Side-chain swaps in a nanobody against a winged helix-turn-helix protein

The starting design is a 113-residue nanobody set against a winged helix-turn-helix domain-containing protein from Eubacteriales, possibly just one domain of it. All structures and binding effects here are computed, not measured, and may be mistaken.

Target: MRLVAFRKRLSLVYIKEVLVSFTSTELKILRLLLQYPQKIFSKQNLYESIWNKTYAYDDDTINTHISHIRKKIKAITNEDYIQTIWGIGYKIK

Starting nanobody: EVQLVESGGGVVQPGGSLRLSCVASRIRIRLFLLAWYRQTPGNQRDWLATIGFLGSTTYADSVKGRFTVSRDNAKNTVYLQMNSLRPEDTALYYCRDLFFDYWGQGTLVTVSS

Co-folded model of the target and the binder:
């Protein structure tokens, strides 16, 4: 955890800076998870929902986006909203 | 389309209390990072407080100790408890989803003797 980010975490200015850093892909993923909070989304489900094309099995793209979303959310709220269901996928807590 | 709906506004005497509510309607999306704002005529909307999904909070200095934001995730509702109200708290109060930039229509709070 960066010292500067720790001290700024809850200021409105810092919250806005982190929110601007979310990519459109990250927001699409987060919206899907928030809209269906009981659903476990596989990597394939998320990939095909976001890009409307066939999932490539050796693609780490979804894991990378989830990692970035988690990091940004923790920087704002010190909360972890996303649960990993190992071997299956992701859901909102 | 998501629509945020505020409620609980009204007229109260100085020193009184009100609790405002904010809920998502039409599309069931879990409220994520919510903020309360207020606006007086001729002025910009002023930020008051923010609440995260698991309950972390921040407050503007002008309302610390008097206003408390909370949430009930089972009801998909965020609350603003306003205590020790003053005439300068008279305003139109809005909730806003900070991630998706949804605003409610506002609920009017009037503090007058």
């Amino acid at each position: 955890m960066r010292l500067v980010a720790f001290r700024k975490r809850l200021s409105l200015v810092y919250i806005k800076e982190v929110l601007v850093s979310f990519t459109s892909t990250e927001l699409k993923i987060l919206r899907l998870l928030l809209q269906y909070p009981q659903k476990i989304f596989s990597k394939q489900n998320l990939y095909e929902s976001i890009w409307n094309k066939t999932y490539a099995y050796d693609d780490d793209t979804i894991n990378t986006h989830i990692s970035h979303i988690r990091k940004k959310i923790k920087a704002i709220t010190n909360e972890d909203y996303i649960q990993t269901i190992w071997g299956i996928g992701y859901k909102i807590k | 389309e998501v629509q945020l709906v505020e409620s609980g506004g009204g007229v109260v005497q100085p020193g009184g209390s009100l609790r405002l509510s904010c809920v998502a309607s039409r599309i069931r999306i879990r409220l994520f990072l919510l903020a309360w704002y207020r606006q007086t005529p001729g002025n910009q909307r002023d930020w008051l407080a923010t609440i995260g999904f698991l309950g972390s909070t921040t407050y503007a200095d002008s309302v610390k100790g008097r206003f408390t934001v909370s949430r009930d995730n089972a009801k998909n509702t965020v609350y603003l408890q306003m205590n020790s109200l003053r005439p300068e708290d008279t305003a139109l109060y809005y909730c806003r989803d900070l991630f998706f930039d949804y605003w409610g229509q506002g609920t009017l709070v009037t503090v007058s003797s």

Numbering runs sequentially along each chain, with no antibody scheme. The binder's CDR1 and CDR3 rest on largely hydrophobic target helices: F32 meets target L30, L34, I73 and Y81, while F99 meets target L19, F22, L27 and L30. CDR2 hydrogen-bonds to the target loop around E79. Each round alters the baseline, the best design so far.

1. How do I29S and L33F change binding to the target? They are predicted to boost it. Binder S29 only grazes target L34, where isoleucine packed, but F33 extends from target I76 to T77 and Y81. The broader ring may fill that surface better, though the swaps share the credit. Both enter the baseline.

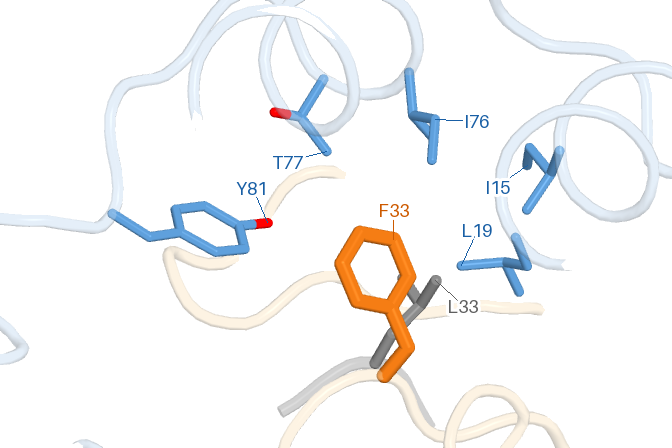
L33F near target I76, T77 and Y81, with the old side chain gray, the new one orange and target residues blue. Only one of the repeated predictions is pictured each time, with dashes for its possible hydrogen bonds; only those that persist from model to model count as bonds in the text.

2. Does the S29I, F33L, L98F variant still hold onto the target as well? No, its predicted hold is far weaker. The model cannot place it reliably. It undoes round 1 and enlarges the binder residue facing target L19, so no single cause emerges.

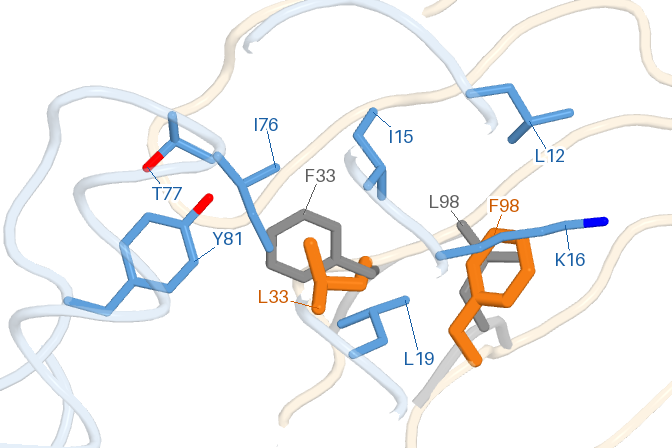
F33L and L98F laid onto the baseline pose, near target I15, L19 and I76.

3. Does the F32Q, F99Y variant show enhanced affinity? No, predicted affinity is greatly diminished. No dependable pose remains. Both binder phenylalanines lay against target leucines, including L30, and polar groups may be costly to bury there.

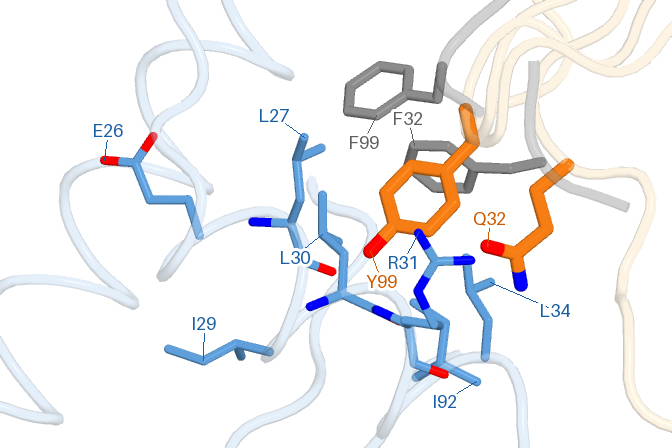
F32Q and F99Y laid onto the baseline pose, near target L27, L30 and L34.

4. What does L54Y do to binding? It erodes it in the model. The tyrosine keeps target Y81, leaves E79 and hydrogen-bonds to the K93 backbone. The binder shifts, and its W47 loses target L12, suggesting that the new bond comes at the expense of the wider fit.

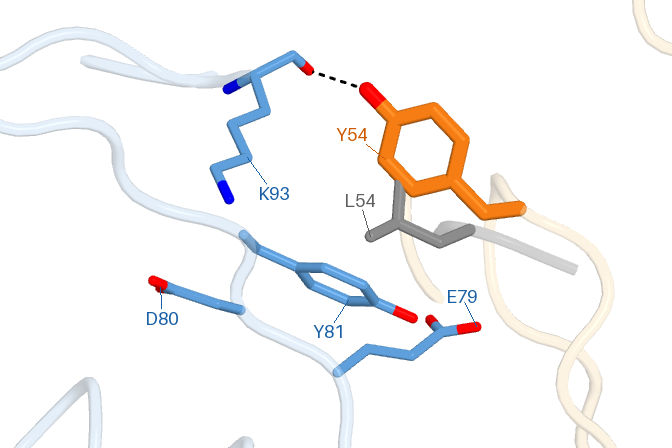
L54Y near target E79, Y81 and K93.

5. Does the G55A, R96S variant hold on as well as the baseline? No, it is predicted to hold far less well. Binder R96 sat near target K16, so serine removes a like-charge pairing, yet the pose moves and binder F53 loses its backbone bond to target Y81. Neither new residue makes steady contact, leaving the large drop mostly unexplained.

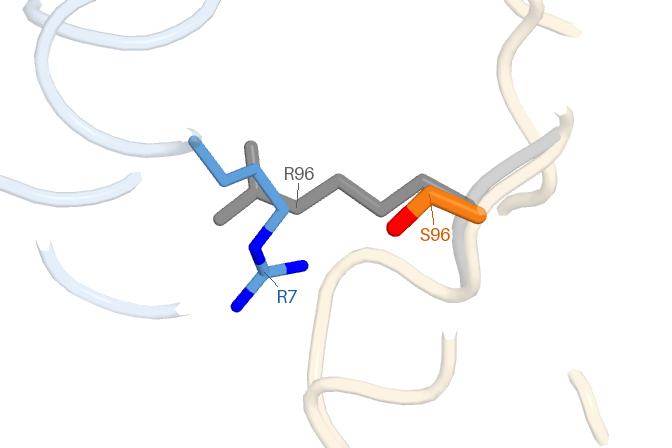
R96S near target R7, with the old binder laid onto the new pose.

6. Is affinity enhanced by L98I? No, computed affinity is diminished. Leucine packed against target L19, whereas isoleucine merely brushes I15, and the binder shifts. Branching next to the backbone may leave it poorly shaped to reach L19.

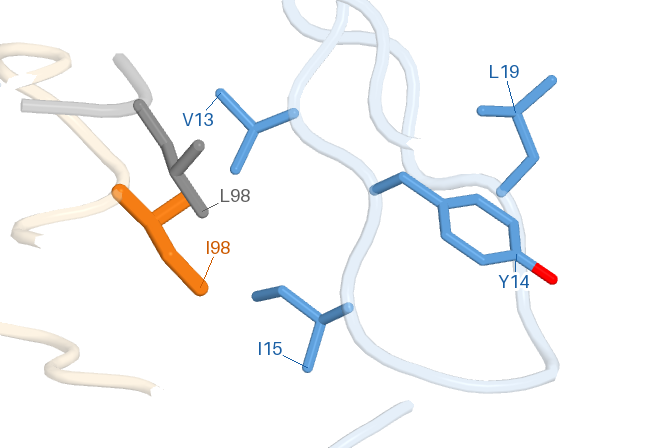
L98I near target I15 and L19.

7. How does F53W affect binding? Predicted binding weakens. Tryptophan keeps target Y81 and hydrogen-bonds to the K93 backbone, but gives up phenylalanine's packing with L34 and I92. The larger ring seems a poorer fit.

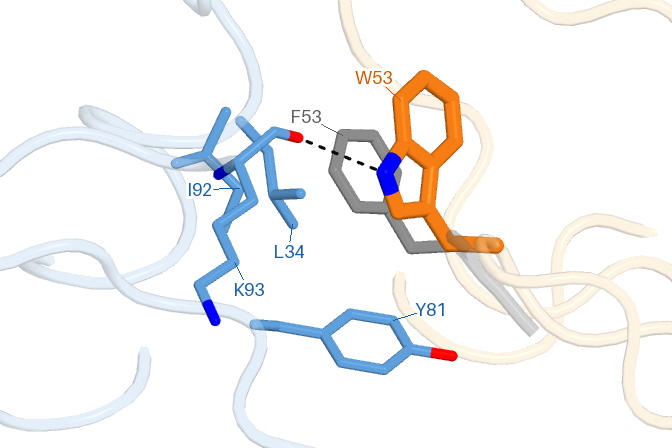
F53W near target L34, Y81, I92 and K93.

8. Does the F32R, G55A, F99P variant keep its hold? No, the modelled hold is much poorer. Its placement becomes uncertain. Two rings that covered hydrophobic target surface give way to a charge and a backbone-constraining proline, and any of the three swaps could contribute.

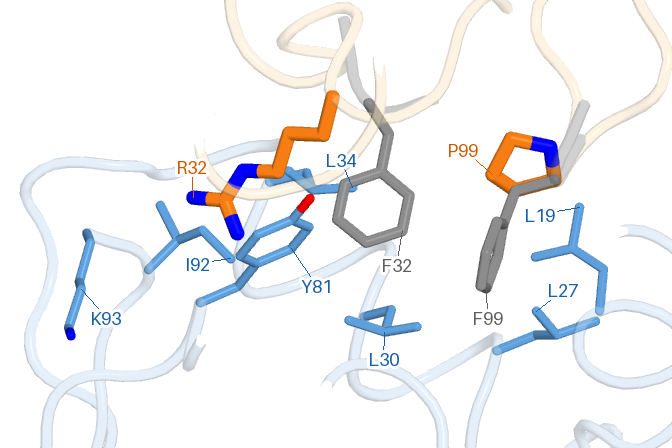
F32R and F99P laid onto the baseline pose, near target L19, L30, L34 and Y81.

9. Does S29I alone enhance affinity over the baseline? No, expected affinity falls sharply. No trustworthy pose is found, although serine only skimmed target L34 and Q35. Contacts do not explain this, and since the starting design accommodated isoleucine, the effect may depend on binder F33.

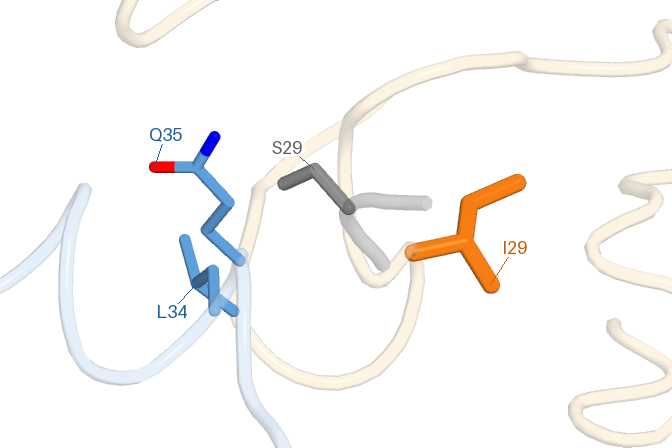
S29I laid onto the baseline pose, near target L34 and Q35.

10. How does G55Y change binding? It is predicted to erode it severely. Glycine had no steady contact, yet with tyrosine the model finds no convincing arrangement. This CDR2 turn may need glycine's backbone freedom, which would also fit both G55A variants.

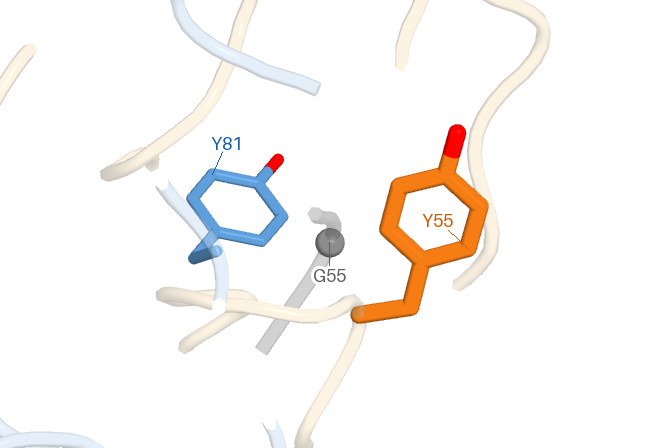
G55Y near target Y81.

11. Does the F32L, T58L, L98F variant hold on as well as before? Yes, and even better by prediction. As the pose shifts, binder L32 keeps target L34 and Y81 but loses L30, L58 trades target L10 for I76, and F98 stays on target L19. Added hydrophobic bulk at 58 and 98 may help, but no swap is isolated. All three join the baseline.

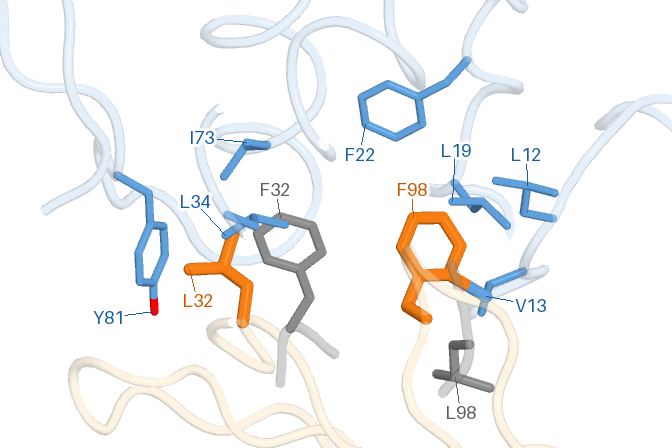
F32L and L98F near target L19, L34 and Y81.

12. Does L32Y give enhanced affinity? Yes, computed affinity is enhanced. Tyrosine retains target L34 and Y81, adds I92 and hydrogen-bonds to the K93 backbone. It plausibly suits this spot by offering both a ring for packing and a hydroxyl for bonding. In the adjusted pose, binder F33 reaches target I15, while binder R30 leaves target L34. Y32 is carried forward.

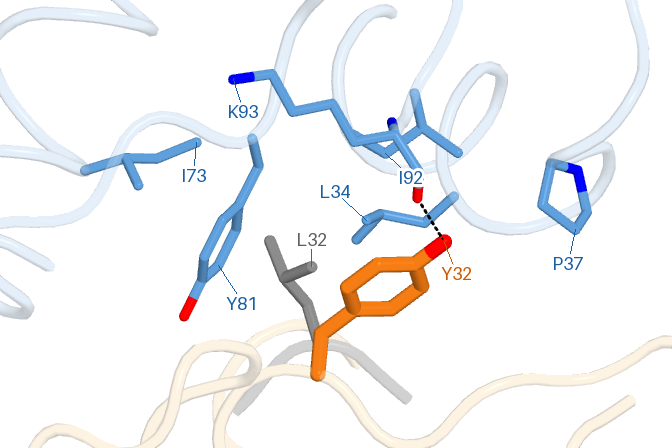
L32Y near target L34, Y81, I92 and K93.

13. What do F33L and L58T do to binding? Together they reduce predicted binding. Binder L33 keeps target I76 and T77 but loses I15, and T58 lacks the contacts leucine now makes with target L10 and S11. Both smaller side chains appear to cover less of the target.

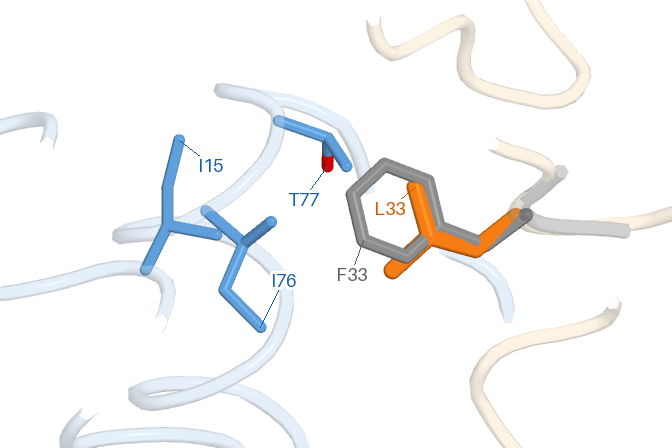
F33L near target I15, I76 and T77.

14. Does the R30I, L58T variant hold on equally well? No, its computed hold is far weaker. Binder I30 still touches target P37, but its side chain cannot replace arginine's hydrogen bond to the K93 backbone. T58 again makes no lasting contact, so both losses may matter.

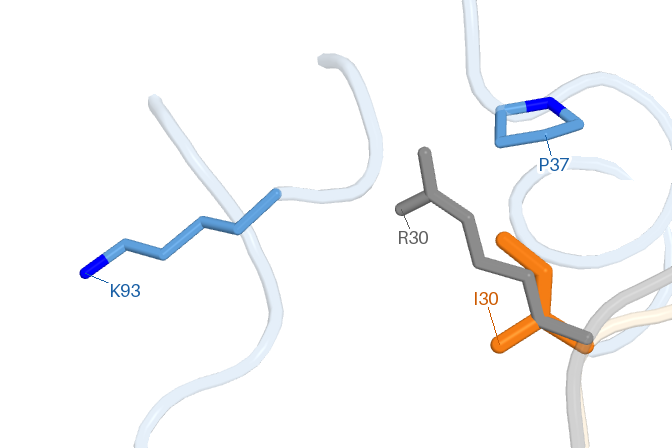
R30I near target P37 and K93.

15. Does the R30I, F53I, G55W variant improve on the baseline's affinity? No, predicted affinity is much lower. The complex has no reliable pose. The swaps remove the arginine bonding to target K93, the ring against target Y81 and a glycine whose backbone now bonds to target E79, and their effects cannot be separated.

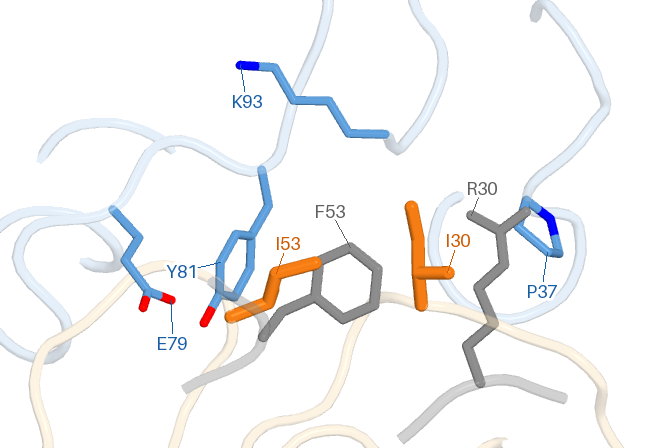
R30I and F53I laid onto the baseline pose, near target P37, E79, Y81 and K93.

16. How does F100Y alter binding? It greatly erodes it in the model. Tyrosine stays against target R31 and L34 but loses Q35, and binder L58 loses target S11. The hydroxyl gains no bond, which may be costly, but these small changes hardly explain so large a drop.

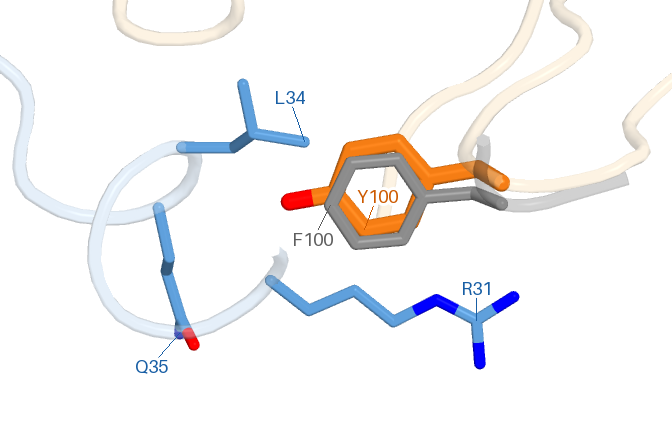
F100Y near target R31, L34 and Q35.

The best design comes from round 12 and differs from the start by I29S, F32Y, L33F, T58L and L98F. It is predicted to bind far better than the start, with moderate confidence in its interface.

Final nanobody: EVQLVESGGGVVQPGGSLRLSCVASRIRSRLYFLAWYRQTPGNQRDWLATIGFLGSTLYADSVKGRFTVSRDNAKNTVYLQMNSLRPEDTALYYCRDFFFDYWGQGTLVTVSS

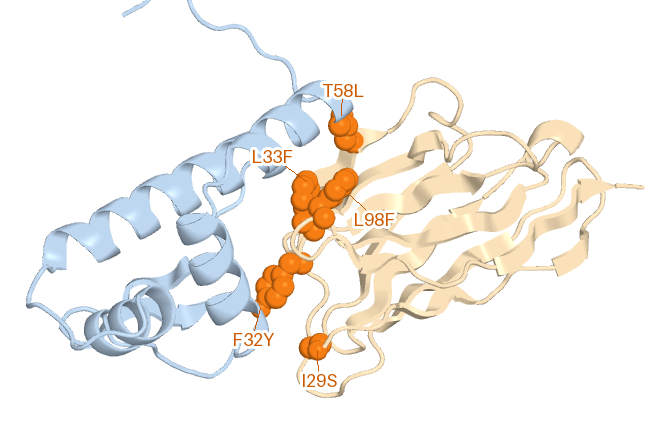
The final complex, with the target pale blue, the binder pale orange and side chains differing from the start as orange spheres.

What does this target want from a binder? The predictions favor hydrophobic cover for its helices: binder F33 on target I15 and I76, F98 on target L12 and L19, F99 on target L19, L30 and L34, and F100 on target R31, L34 and Q35. Binder W47 and L58 cover target L10 to L12. Several of these preferences rest on combined swaps.

Around the target's loops, they favor binder Y32 and R30 bonding to the target K93 backbone, and a CDR2 of F53, L54, G55 and S56 bonding around target E79 and Y81. Serine is preferred at binder position 29 alongside F33.

They disfavor larger residues at binder positions 53 to 55, isoleucine at 98 and tyrosine at 100. Variants that replace F99, or put glutamine or arginine at 32, also fare poorly. An added hydrogen bond appears to pay only when the surrounding packing survives.